# Fitting a nanobody to a DUF559 protein

The surface this nanobody covers is a stretch of beta strand flanked by helices, running out to the tail of the chain. It belongs to a DUF559 domain-containing protein from Alphaproteobacteria, and it mixes hydrophobic side chains with charged and polar ones.

Target sequence: MSRIAVARRLRRDQTHAEARLWTLVRGRRLADAKFRRQVPIGRYVADFVCLEARLIIEIDGGAHDAEEAQLKDLERTAVLESFGYHLIRFSNGQVLNAPGEVCDVIVATLRAARA

Starting nanobody: EVQLLESGGGEVQPGGSLRLSCAASGFIFEIKVMSWYRQAPGKQREWVSYITIGGSTSYAESVKGRFTISRDNAKNTLYLQMSSLRAEDTAVYYCAKLRYYNNDLKNERYYDVWGQGTLVTVKP

A model of the two together, with the target as the first chain:
């Protein structure tokens, strides 16, 4: 599979995973939590946020094979945490193939934040 | 001040057992993935086991069936029950806290807090 075809598949999977996650969390479906999409926090835009619990959920569309990508991810995370947020991150595959586990992690995190 | 304090190391004969403990403070323990790592003399630190917030566990192949990771969220304590110990298990064992939940739970770069380590020596 070419690099172009791999990149197109990854973008398609990202879109499907984002739509799937939104279906799981919208309308207060998980632990009565209100999630919003594409929320600006500092210089970044977070994928999914529960403001009440200060919880950010992100979908990581690619492996962090390169050190540069891992370092940028850690920098982004530190900035978001400095605003008082907790971050959890799922792969496309986790959201698409194991939505029950994804929901369990989100619910456990929400309950701990509210205690 | 986020802290992890290991204990329970010591000397043991081959085939013996030890239970390591890691007392955690300064963070919400129950929502963090926790791991054990180990470093034998002259070797790189290696992942041993993790436990997720939902209680799911994973083990390095070299320790499967002999080691059991567990957590007590009420006591903010992580455990590693080690049995059938071998000379190759001799190492300093570290507990570590994952910075945030992600899909790369064995990558030590994503662990932000580490204990001081506790030495396990399996005598020849």
């Amino acid at each position: 599979m070419s690099r172009i075809a791999v990149a197109r598949r990854l973008r398609r999977d990202q879109t499907h995973a984002e739509a799937r996650l939104w279906t799981l969390v919208r309308g207060r479906r998980l632990a009565d939590a209100k999630f919003r999409r594409q929320v600006p926090i500092g210089r970044y835009v977070a994928d999914f946020v529960c403001l009440e619990a200060r919880l950010i959920i992100e979908i990581d569309g690619g492996a962090h094979d390169a050190e540069e990508a891992q370092l940028k991810d850690l920098e982004r995370t530190a900035v978001l945490e400095s605003f008082g947020y907790h971050l959890i991150r799922f792969s496309n595959g986790q959201v698409l193939n194991a939505p029950g586990e994804v929901c369990d992690v989100i619910v456990a995190t929400l309950r701990a934040a509210r205690a | 001040e986020v802290q992890l304090l290991e204990s329970g190391g010591g000397e043991v004969q081959p085939g013996g057992s030890l239970r390591l403990s890691c007392a955690a403070s300064g963070f919400i323990f129950e929502i963090k993935v926790m791991s054990w790592y180990r470093q034998a003399p002259g070797k790189q630190r290696e992942w041993v086991s993790y436990i997720t917030i939902g209680g799911s566990t994973s083990y390095a192949e070299s320790v499967k069936g002999r080691f059991t990771i567990s957590r007590d969220n009420a006591k903010n304590t992580l455990y590693l029950q080690m049995s059938s110990l071998r000379a190759e298990d001799t190492a300093v064992y570290y507990c570590a806290k994952l910075r945030y939940y992600n899909n790369d739970l064995k990558n030590e770069r994503y662990y932000d807090v580490w204990g001081q380590g506790t030495l396990v020596t399996v005598k020849p």

Every structure and outcome here is predicted, and none rests on a binding measurement. Each mutant is compared with the baseline, meaning the best design so far. Residues are numbered sequentially along each chain, not by an antibody scheme.

## 1. I28T

With I28T in CDR1, the nanobody is predicted to bind better. The starting design has no reliable placement on the target, whereas the mutant settles with T28 just grazing target A112. So faint a contact does not explain the gain, though a smaller, more polar side chain may suit the rim of the interface. This mutant becomes the baseline.

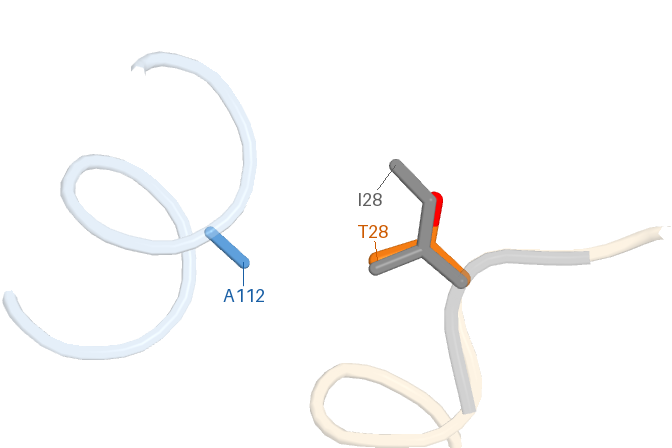
I28T beside target A112, with the old side chain in gray, the new one in orange and target residues in blue. Dashes in these pictures mark polar contacts in a single prediction; only those that persist from model to model count as bonds in the text.

## 2. N103G

The CDR3 edit N103G lowers predicted affinity. In the baseline, N103 rests against target S91; with glycine, the model cannot place the nanobody with confidence. Glycine removes the side chain and frees the backbone, so lost packing and a looser loop could both contribute. N103 stays.

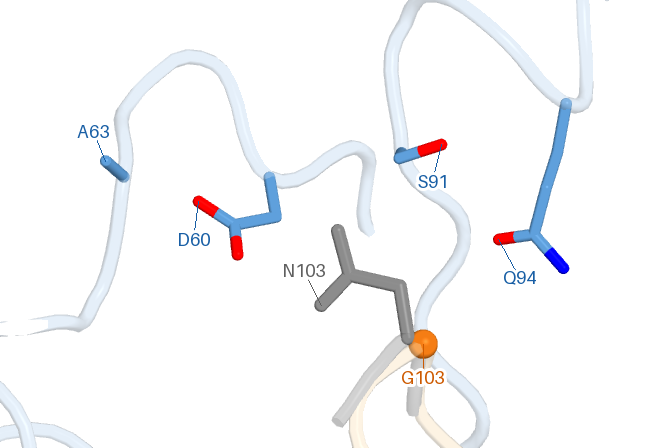
N103G with target D60, A63, S91 and Q94.

## 3. Y100Q

Y100Q, also in CDR3, underperforms in silico. The tyrosine lies against target T77, L87 and R89 and hydrogen-bonds to R89, linking a helix to the strand. The glutamine mutant has no dependable docked structure. Glutamine can still form hydrogen bonds, but it probably cannot replace the broad surface of the ring, and the baseline keeps Y100.

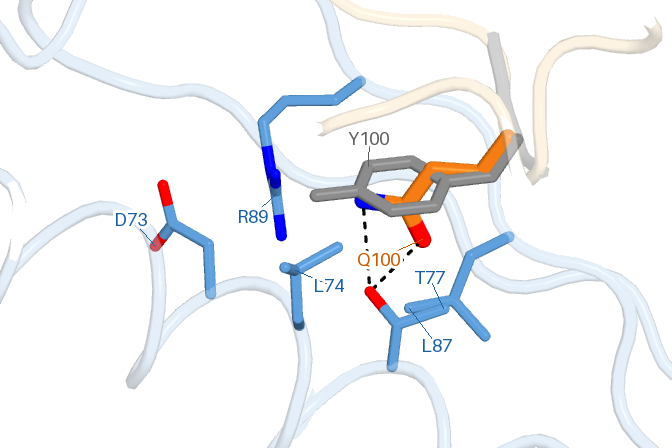
Y100Q among target D73, L74, T77, L87 and R89.

## 4. Y110S

Predicted affinity falls sharply with Y110S. This CDR3 tyrosine leans on target Q70 and L74 and hydrogen-bonds to target D73, all in one helix. Serine keeps a hydroxyl but is likely too short to reach the same partners, and the mutant's position on the target is uncertain. The edit is dropped.

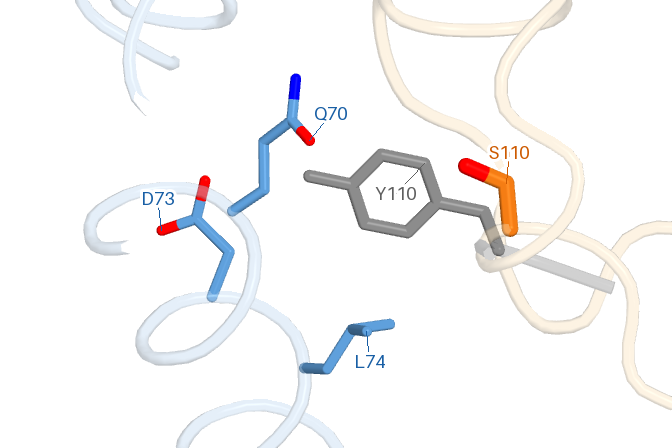
Y110S next to target Q70, D73 and L74.

## 5. N107D

The N107D mutant is predicted to bind far worse. N107, in CDR3, forms a hydrogen bond with target Q70, and no convincing complex emerges once it is replaced. Aspartate has nearly the same shape, but its side chain cannot donate a hydrogen bond, and its negative charge may be unwelcome near a helix that carries acidic residues. The baseline is unchanged.

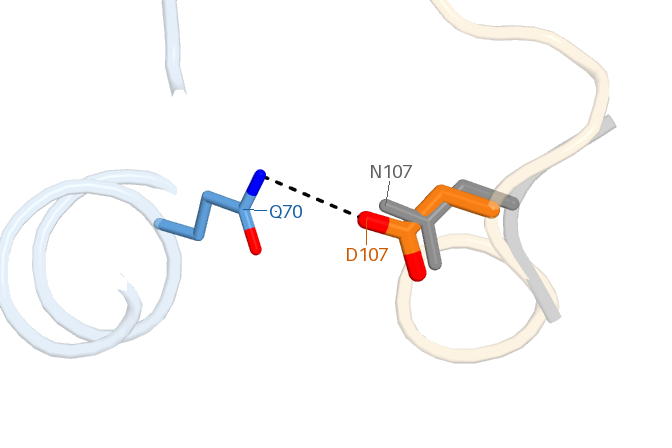
N107D beside target Q70.

## 6. R99L

R99L in CDR3 brings a large increase in predicted affinity. The arginine forms a salt bridge with target E81, while the leucine sits against target L74 and T77.

Other contacts shift too. Nanobody K32 takes over the salt bridge to E81, and nanobody T28 and I31 now meet target H86. Nanobody R109 loses its packing and salt bridge with target E67, and nanobody Y110 comes away from target L74. One reading is that the long, charged arginine fits awkwardly here, and that removing it lets CDR1 settle closer. This mutant is the new baseline.

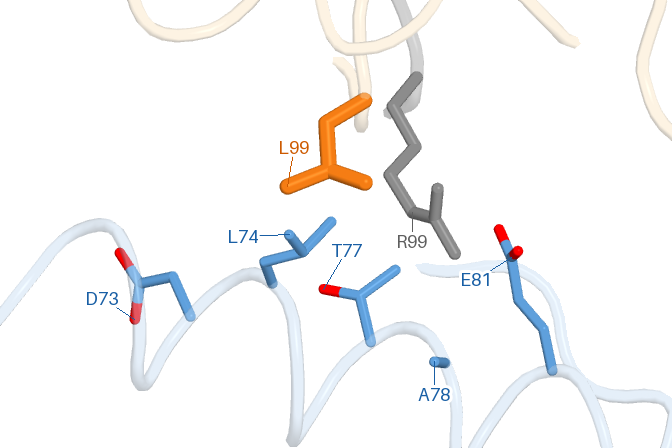
R99L with target D73, L74, T77, A78 and E81.

## 7. L99Y

L99Y underperforms by a wide margin in silico. Leucine fits against target L74 and T77, but tyrosine leaves the nanobody without a well-defined placement. The space beside this helix may be too tight for a rigid aromatic ring. L99 is retained.

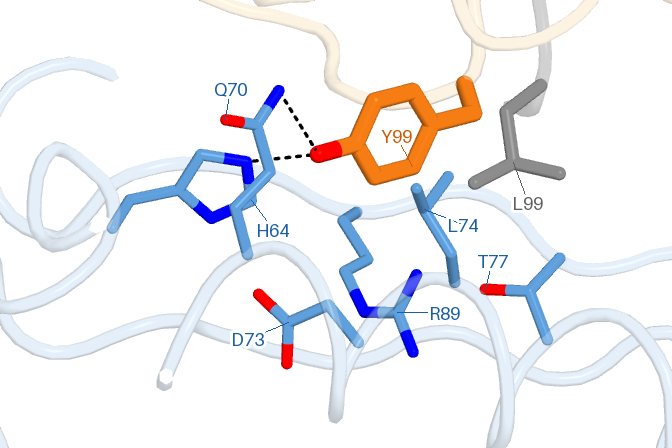
L99Y among target H64, Q70, D73, L74, T77 and R89.

## 8. I53Y

In CDR2, I53Y is predicted to weaken binding greatly. The isoleucine touches T109 on the target's last helix, and the tyrosine mutant yields no trustworthy complex. A larger side chain with a polar tip is plausibly hard to accommodate against this helix. The edit is not kept.

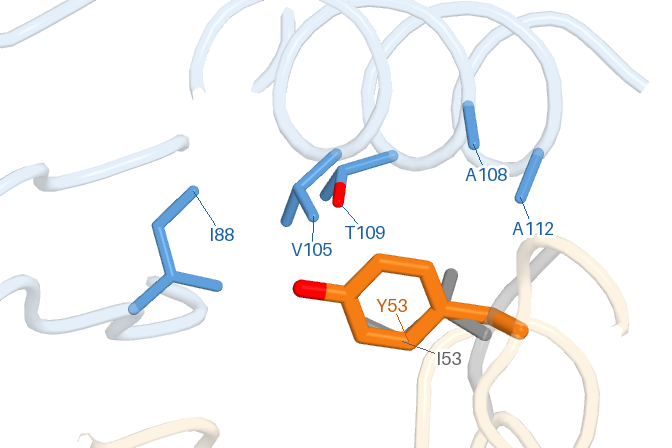
I53Y near target I88, V105, A108, T109 and A112.

## 9. I53F

I53F is predicted to bind worse than the baseline. Phenylalanine keeps the contact with target T109 and also reaches target V105 and A108, but nanobody E30 loses its packing against target A112.

More contact at one position need not improve the whole interface, since the ring may nudge the neighboring loop away. The milder loss compared with tyrosine suggests that bulk carries one cost and the hydroxyl adds another. I53 stays.

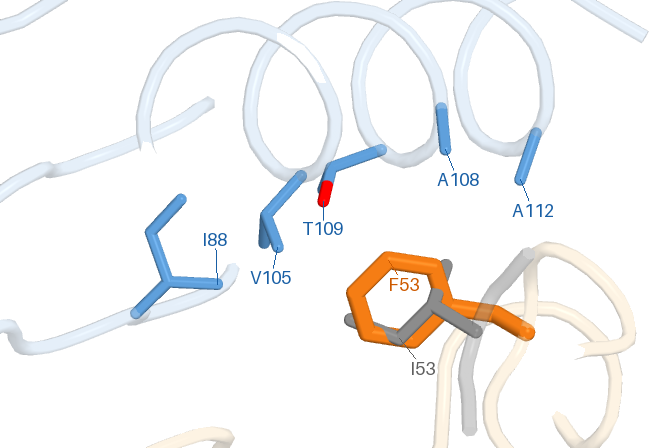
I53F near target I88, V105, A108, T109 and A112.

## 10. Y101F

Predicted affinity drops steeply with Y101F in CDR3. Y101 nestles against target I88, F90 and V105, and its backbone hydrogen-bonds to the backbone of target R89. Phenylalanine lacks only the hydroxyl and could in principle do all of this, yet the mutant cannot be placed reliably. The contacts do not explain the loss. The baseline keeps its tyrosine.

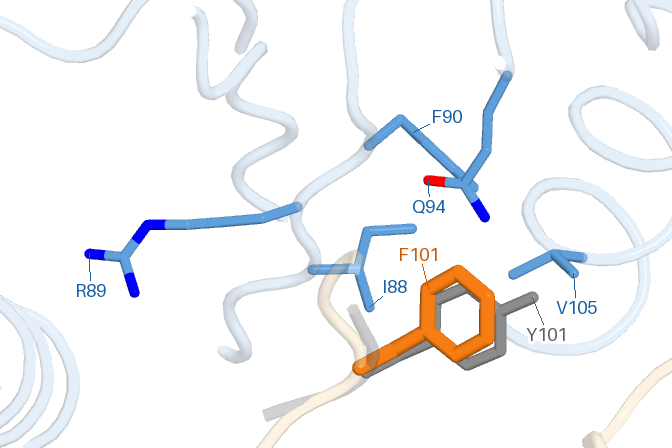
Y101F with target I88, R89, F90, Q94 and V105.

## 11. G54W

The CDR2 mutant G54W strongly underperforms in silico. G54 only brushes target A108, and with tryptophan there is no clear docking arrangement. The large ring may collide with the helix, or the loop may need a backbone conformation that glycine adopts more easily. G54 remains.

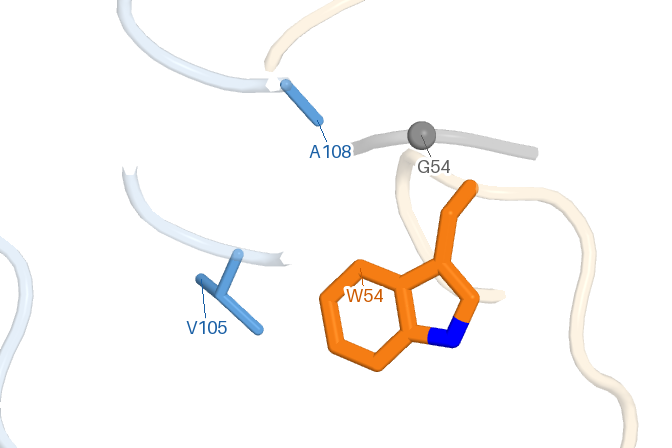
G54W beside target V105 and A108.

## 12. E30R

With E30R in CDR1, the nanobody is predicted to bind much better. Glutamate simply rests on target A112. Arginine lies along both A112 and A115, the target's last residue, and hydrogen-bonds to their backbones.

The C-terminal end of a helix exposes carbonyl oxygens, which probably suit a positively charged hydrogen-bond donor better than an acid. E30R joins the baseline.

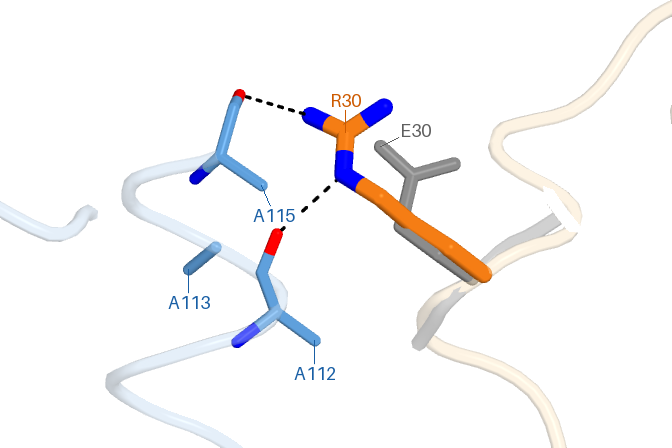
E30R with target A112, A113 and A115.

## 13. R30F

R30F causes a large decrease in predicted affinity. A phenylalanine side chain cannot make arginine's hydrogen bonds to the backbone of target A112 and A115, and the modelled complex becomes uncertain. Despite the nearby alanines, this spot appears to reward polar bonding over hydrophobic bulk. R30 is kept.

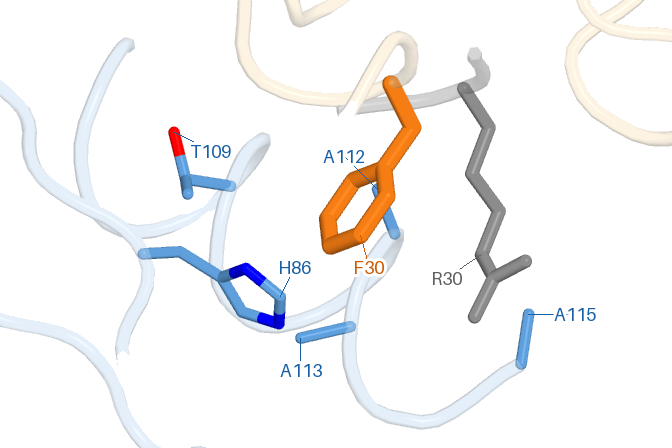
R30F among target H86, T109, A112, A113 and A115.

## 14. L99Y

L99Y, now made on the baseline carrying R30, is again predicted to bind far worse. As before, replacing the leucine that meets target L74 and T77 leaves no credible placement. The added bonds from CDR1 apparently cannot offset a poor fit in CDR3, and the edit is discarded.

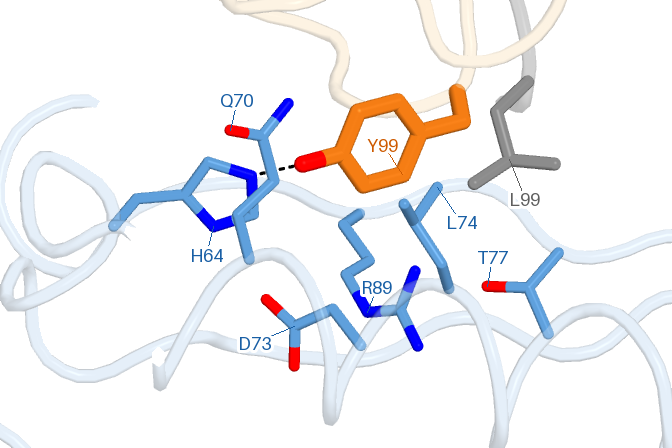
L99Y with target H64, Q70, D73, L74, T77 and R89.

## 15. L99A

L99A leaves predicted affinity about the same. Where leucine presses against target L74 and T77, alanine only skims them and target E81. Nanobody Y110 gains packing on target Q70, while nanobody Y100 loses a hydrogen bond to target D73.

This suggests that the benefit of R99L comes more from removing arginine than from leucine's own packing. With no clear gain, the baseline keeps L99.

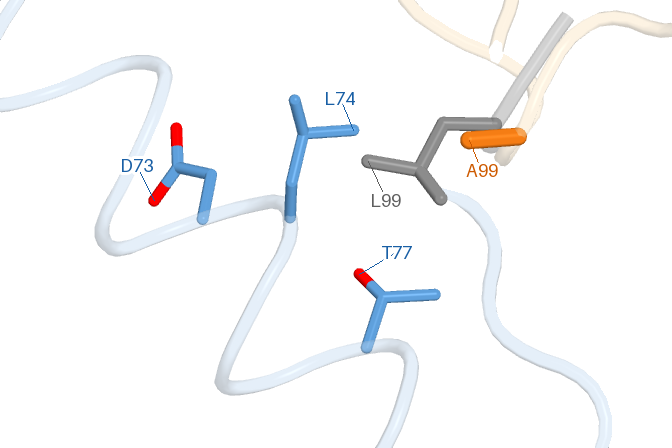
L99A next to target D73, L74 and T77.

## 16. I31L

The CDR1 edit I31L performs on a par with the baseline in silico. Isoleucine contacts target H86, T109, A112 and A113, and leucine keeps all but T109. The patch seems to accept either shape of aliphatic side chain. I31 stays.

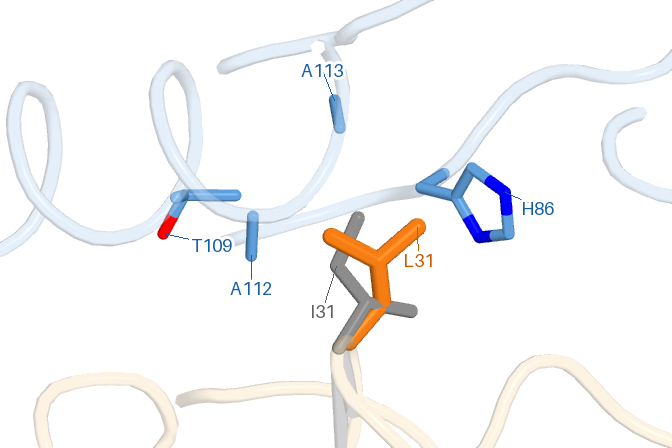
I31L among target H86, T109, A112 and A113.

## What this target wants from a binder

The best design in the series carries I28T, R99L and E30R. It has a confidently modelled interface and is predicted to bind far better than the start.

Final nanobody: EVQLLESGGGEVQPGGSLRLSCAASGFTFRIKVMSWYRQAPGKQREWVSYITIGGSTSYAESVKGRFTISRDNAKNTLYLQMSSLRAEDTAVYYCAKLLYYNNDLKNERYYDVWGQGTLVTVKP

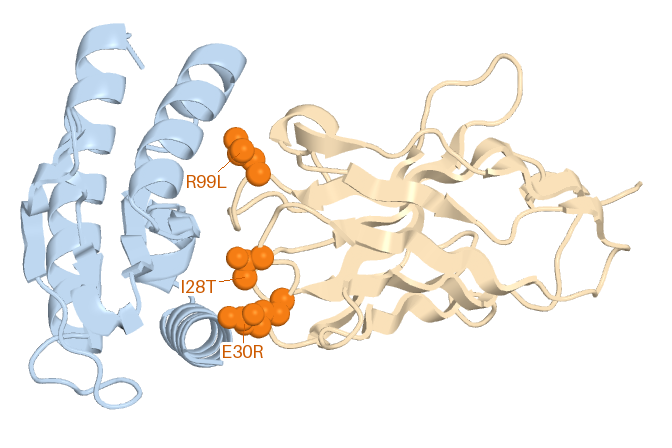
The final complex, with the target in pale blue, the nanobody in pale orange and the side chains changed by I28T, R99L and E30R as orange spheres.

Along the target's strand, the predictions favor tyrosines in CDR3. Nanobody Y100 covers target L87 and R89 and hydrogen-bonds to target D73 and R89. Nanobody Y101 pairs with the strand's backbone and lies on target I88, F90 and V105, where even phenylalanine is a poor substitute. Nanobody N103 extends the contact to target S91 and Q94.

At the target's last helix and tail, they favor arginine at nanobody position 30 to bond with the backbone, isoleucine or leucine at 31, and isoleucine over an aromatic ring at 53. At nearby position 28, threonine is preferred to isoleucine.

Against the helix bearing target L74 and T77, they favor leucine or alanine at nanobody position 99. Nanobody K32 supplies the salt bridge to target E81, and nanobody R109 makes a backbone hydrogen bond with target Q70.

The predictions argue against arginine or tyrosine at nanobody position 99, glutamate or phenylalanine at 30, and large rings at 53 and 54. They also disfavor glutamine at 100 and glycine at 103. Nanobody N107 and Y110 are worth keeping too: neither is among the final design's main contacts, but N107D and Y110S each sharply reduce predicted affinity on an earlier baseline.